# Side-chain edits in a minibinder against Aste57867_2054

The target is the Aphanomyces protein Aste57867_2054, or possibly one domain of it. The binding site spans two helical stretches and the loop between them, mixing hydrophobic and charged side chains. All structures here are computed, so every effect on binding is a prediction, not a measurement.

Target sequence: MERVTVVETKMTTIEARLGAVETSLSSVGSGDLVAFQKQMLVSLRAVRAVLRDEETARAAAAAPAGQTEALLEENAALKKEVSKLNYRIEHLLRHIPAPSAQ

Starting binder, 75 residues: MSLKEFIALDIEFKEKLESGTATLEETKEAIKISKRMARESKDPEEKKQLYRNAEILKIAYEVVELREEMEADNN

The binder engages the site through helices 1 and 3. Each round edits the template, meaning the best design so far.

## 1. K14R and L50A

Binder Lys14, in helix 1, lies against target Phe36, Gln39, Met40 and Ser43; Leu50, in helix 3, touches target Leu33. Together, the edits probably cost affinity, and the template stands.

Arg14 hydrogen-bonds to Gln39 but leaves Phe36, while Ala50 hardly reaches Leu33. Reduced hydrophobic contact at either position could be responsible.

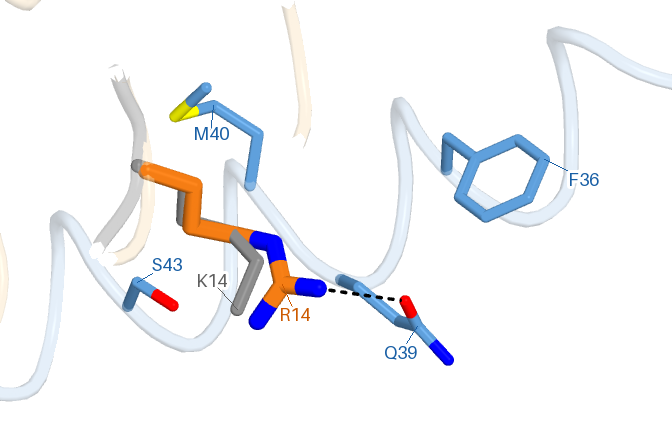
K14R beside target Phe36, Gln39, Met40 and Ser43, with the old side chain gray, the new one orange and target residues blue. Only one of the repeated predictions is pictured each time, with dashes for its possible hydrogen bonds; the description keeps to bonds found in a majority of the models.

## 2. L17F

Binder Leu17, in helix 1, rests on target Met40 and Leu44. Predicted binding of the variant is on a par with the template, which is retained.

Phe17 keeps both contacts and adds target Val47, while binder Lys14 loses target Ser43. The patch seems to accommodate a larger hydrophobe without rewarding it.

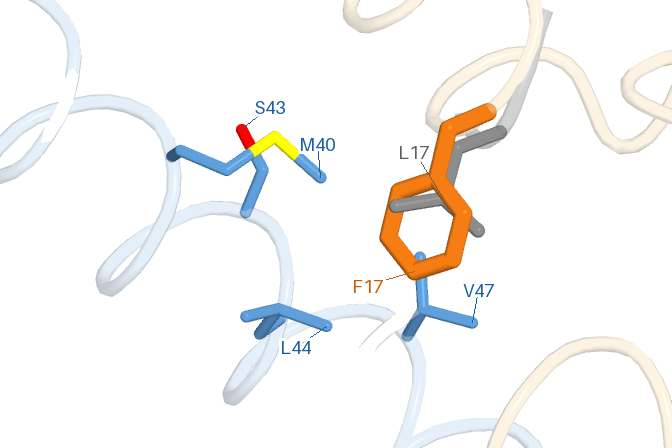
L17F with target Met40, Ser43, Leu44 and Val47.

## 3. L50Y and D73E

Binder Leu50 touches target Leu33, and Asp73, at the end of helix 3, forms a salt bridge with target Arg3. With both edits, the binder is expected to bind about as tightly, and neither is kept.

Tyr50 still meets Leu33 and Glu73 still pairs with Arg3, so each appears to fill its predecessor's role.

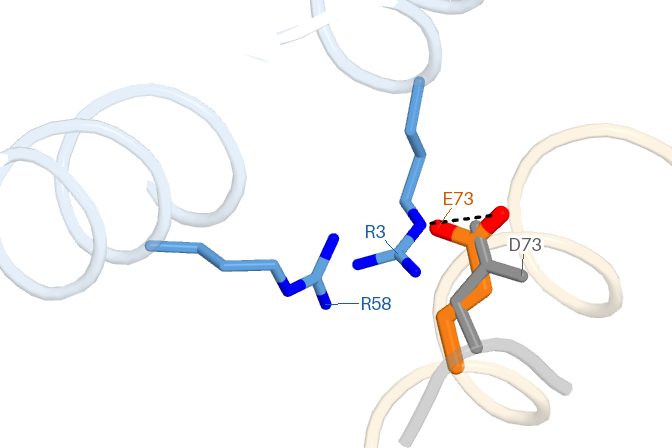
D73E with target Arg3 and Arg58.

## 4. D73E

Binder Asp73, paired with target Arg3, is now edited alone. Predicted affinity holds steady, and the template is unchanged.

The longer Glu73 bridges to both Arg3 and target Arg58. The extra ion pair may be worth little because it competes with solvation by water.

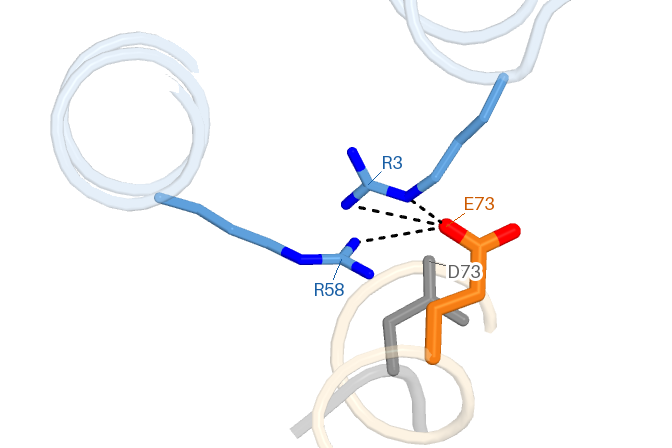
D73E alongside target Arg3 and Arg58.

## 5. K14F and I59V

Binder Lys14 spans target Phe36, Gln39, Met40 and Ser43, while Ile59, midway along helix 3, contacts target Arg17, Leu18 and Leu44. The likely result is a loss in affinity, so both edits are dropped.

Phe14 gains Leu44 but gives up Phe36 and Gln39. Val59 keeps its partners with one carbon fewer. Either the displaced contacts or looser packing could explain the loss.

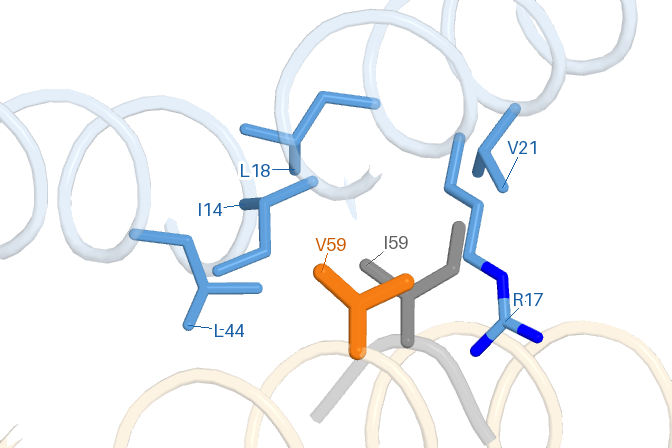
I59V among target Ile14, Arg17, Leu18, Val21 and Leu44.

## 6. L66I and M70Q

In helix 3, binder Leu66 sits among target Val7, Lys10, Met11 and Leu51, and Met70 lies against target Leu51 and Glu55. Modelled binding matches that of the template, which stays.

Ile66 loses Val7, and Gln70 trades packing for hydrogen bonds to Glu55 and the Leu51 backbone. These changes may offset each other, or both may be minor.

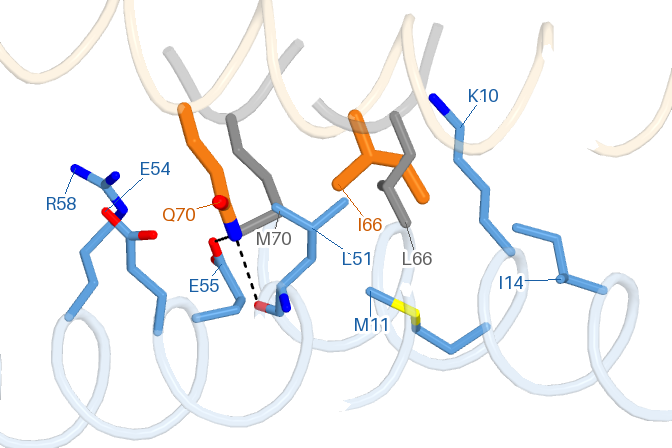
L66I and M70Q with target Lys10, Met11, Leu51 and Glu55.

## 7. R52M and E69M

In helix 3, binder Arg52 contacts target Val21, Leu25, Val28 and Gln37 and hydrogen-bonds to Ser24; Glu69 forms a salt bridge with target Lys10. With these edits, the binder is expected to bind more tightly, and the variant becomes the template.

Met52 nestles against Val21, Ser24, Leu25 and Val28, and Met69 against target Val6, Val7 and Lys10. Binder Gln49 also gains hydrogen bonds to the target's loop backbone at Val28 and Ser30. Both methionines plausibly suit these largely nonpolar surfaces better than charged residues do, though their contributions cannot be separated.

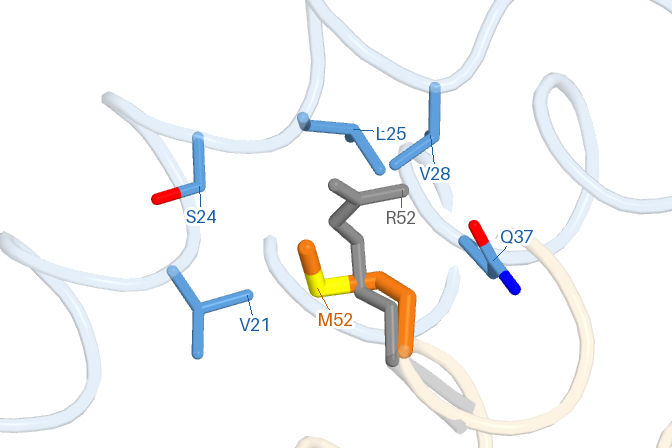
R52M with target Val21, Ser24, Leu25, Val28 and Gln37.

## 8. D73E

In the new template, binder Asp73 still pairs with target Arg3. Computed affinity is essentially unchanged by the edit, which is set aside.

Glu73 touches Arg3 without a salt bridge. Since glutamate is neutral with or without bridges, ion pairing here seems to matter little.

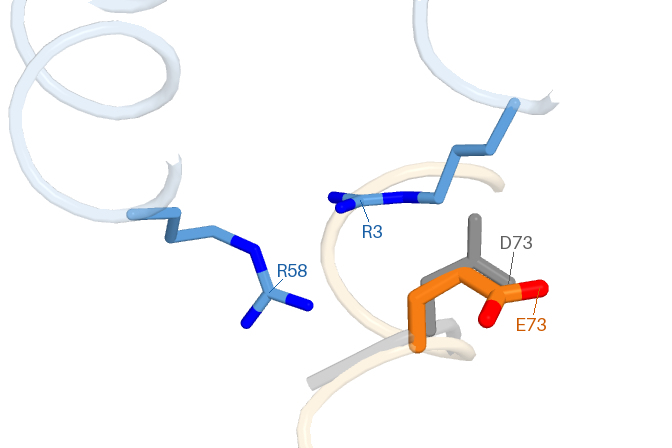
D73E near target Arg3 and Arg58, with the old binder laid onto the new pose.

## 9. N53W

Binder Asn53, in helix 3, lies against target Gln37. The edit probably weakens binding and is not adopted.

Trp53 reaches target Phe36 and Met40 as well, but binder Gln49 loses its hold on target Val28, and Ile7 leaves target Asp32. The bulky ring may gain its contacts by disturbing the surrounding fit.

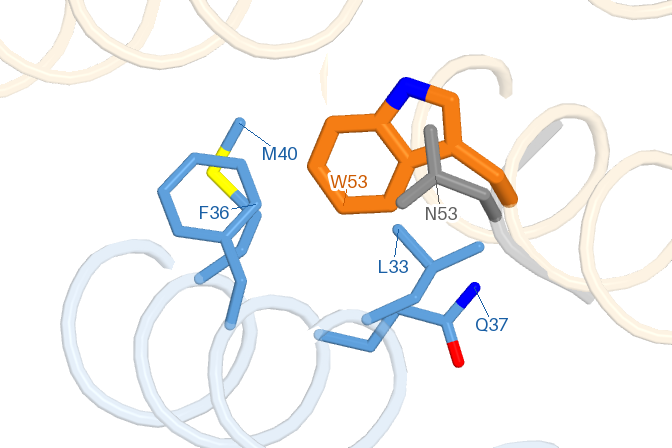
N53W with target Leu33, Phe36, Gln37 and Met40.

## 10. L17Q and N74Q

Binder Leu17 now touches only target Leu44, and Asn74, near the C-terminus, hydrogen-bonds to target Arg58. Predicted binding falls far below that of the template, which is kept.

Gln17 still meets Leu44, Gln74 scarcely reaches Arg58, and binder Gln49 loses its bond to the target's Val28 backbone. A polar amide is plausibly costly on a hydrophobic patch that accepted phenylalanine, but N74Q may share the responsibility.

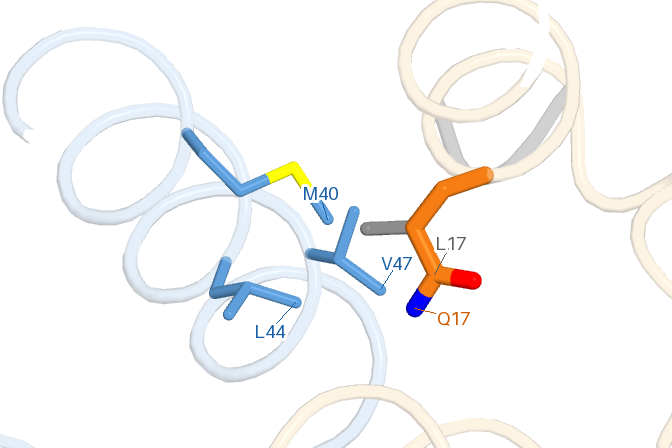
L17Q with target Met40, Leu44 and Val47.

## 11. K58N and R67K

In helix 3, binder Lys58 only grazes target Arg17, and Arg67 rests on target Leu51. The edited binder is expected to bind about as tightly, so the template remains.

Asn58 stays marginal, and Lys67 keeps Leu51, presumably through its aliphatic stem. A new salt bridge from binder Glu55 to target Arg17 brings no evident net benefit.

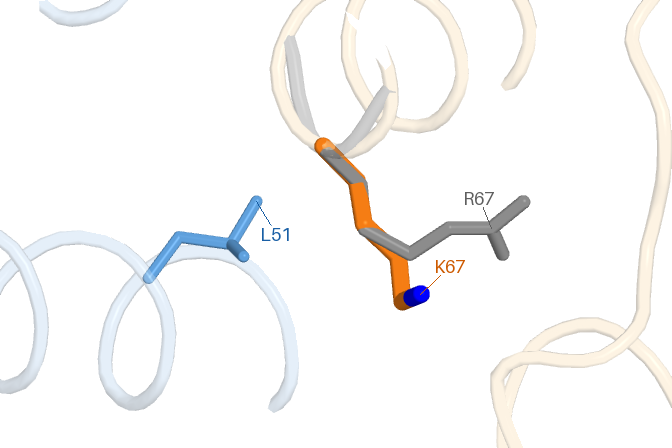
R67K beside target Leu51, with the old binder laid onto the new pose.

## 12. I59M

Binder Ile59 contacts target Arg17, Leu18, Val21 and Leu44 in this template. Predicted affinity declines sharply, and the edit is discarded.

Met59 loses Val21 and Leu44, and binder Gln49 and Met52 both part from target Val28. Isoleucine's branched shape seems to seat the binder between the target helices in a way that flexible methionine does not.

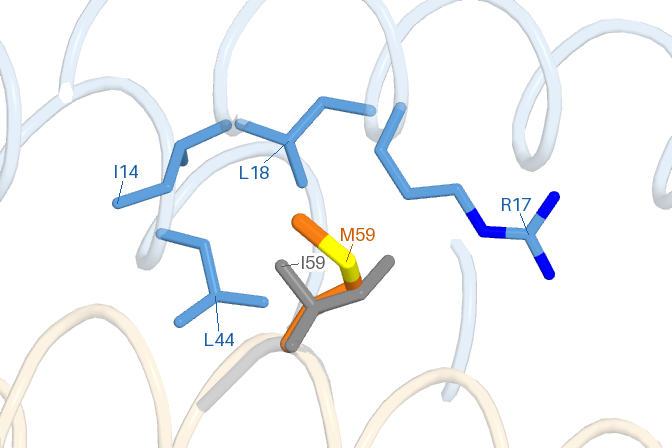
I59M among target Ile14, Arg17, Leu18 and Leu44, with the old binder laid onto the new pose.

## 13. E45F and Q49V

Early in helix 3, binder Glu45 brushes target Val28 and Gly29, while Gln49 touches Val28 and Val34 and hydrogen-bonds to the backbone of Val28 and Ser30. The pair probably lowers affinity and is not carried forward.

Phe45 meets Val28 and Val49 meets target Leu33 and Val34, but binder Met52 loses Val28. Valine's side chain cannot make the loop hydrogen bonds, a likely cost, although E45F is not tested alone.

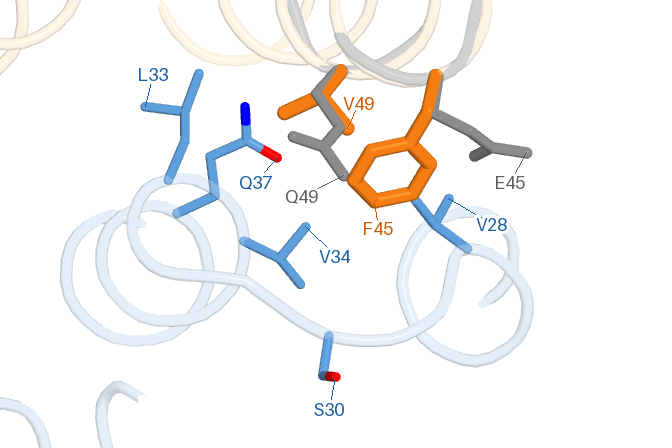
Q49V and E45F with target Val28, Ser30, Leu33 and Val34, the old binder laid onto the new pose.

## 14. D10N

Binder Asp10, in helix 1, lies against target Phe36. The variant shows a predicted gain in binding and becomes the template.

Asn10 keeps that contact, while binder Phe6 reaches target Leu33 and Leu17 regains target Met40. Those additions also appear in unimproved variants, so they do not explain the gain. A neutral amide may simply be easier than a carboxylate to bury against an aromatic ring.

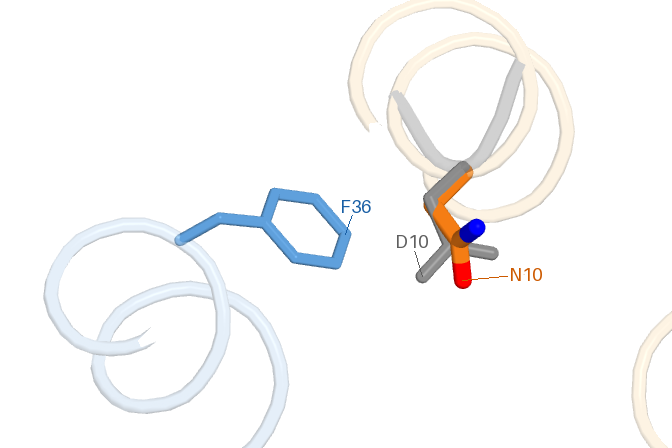
D10N beside target Phe36.

## 15. I11Q

Binder Ile11, in helix 1, also touches target Phe36. With I11Q, the binder is expected to bind about as tightly, and the template is retained.

Gln11 maintains the contact, and binder Ile7 now reaches Phe36 too. Position 11 appears not to require a hydrophobe.

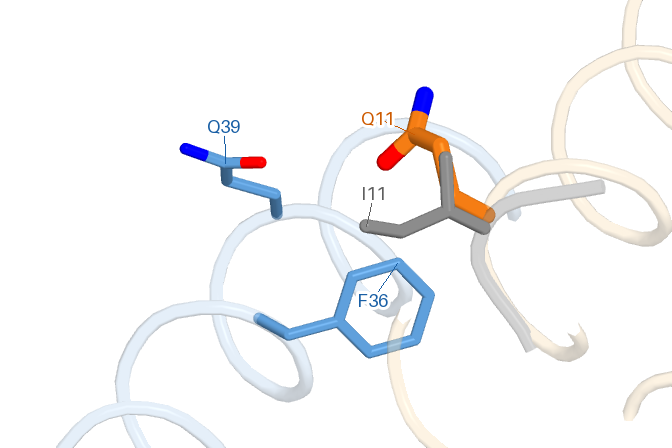
I11Q with target Phe36 and Gln39.

## 16. L66I

Binder Leu66, set among target Val7, Lys10, Met11 and Leu51, is edited alone. Predicted affinity declines, so leucine stays.

Ile66 again misses Val7; this time binder Met69 also loses Val7, and Met52 loses target Leu25. The neutral result in round 6 may reflect compensation by M70Q, or a template that lacked these methionine contacts to lose.

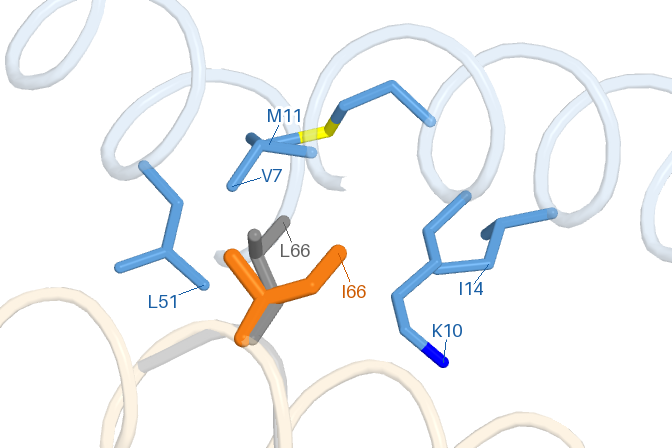
L66I among target Val7, Lys10, Met11 and Leu51, with the old binder laid onto the new pose.

## The final design

The best design comes from round 14 and carries D10N, R52M and E69M. It is predicted to bind far better than the starting binder, with a confidently modelled interface.

Final sequence: MSLKEFIALNIEFKEKLESGTATLEETKEAIKISKRMARESKDPEEKKQLYMNAEILKIAYEVVELREMMEADNN

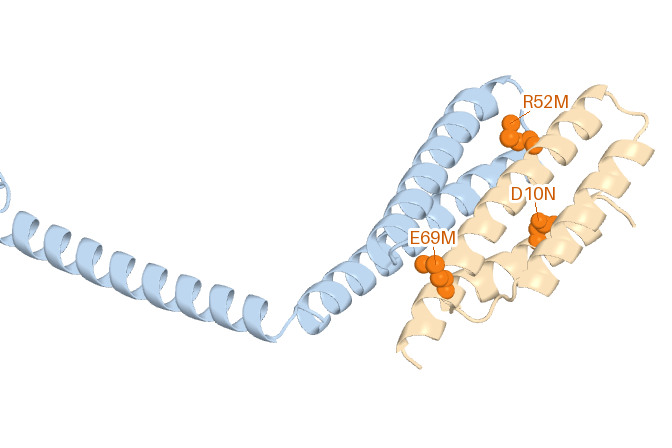
The final complex, with the target pale blue, the binder pale orange and side chains that differ from the start as orange spheres.

## What the target favors

The predictions favor a well-fitted hydrophobic stripe along binder helix 3. Ile59 has the clearest support, against target Leu18, Val21 and Leu44, and the unedited Ile56 and Val63 extend the same surface. Leu66 is preferred for reaching target Val7. Methionines at binder positions 52 and 69, supported as a pair, cover the target's Leu25–Val28 and Val6–Val7 patches. Beside the target loop, binder Gln49 supplies backbone hydrogen bonds that appear worth keeping.

In binder helix 1, the models favor neutral Asn10 against target Phe36 and, less certainly, Lys14 and a hydrophobe at position 17. Binder positions 11, 58, 67 and 73 tolerate the substitutions tried.

The predictions argue against tryptophan at binder position 53, methionine at 59 and isoleucine at 66 in the final setting. Extra salt bridges bring no evident gain, whereas each improvement replaces charge with a neutral side chain facing a largely nonpolar part of the target.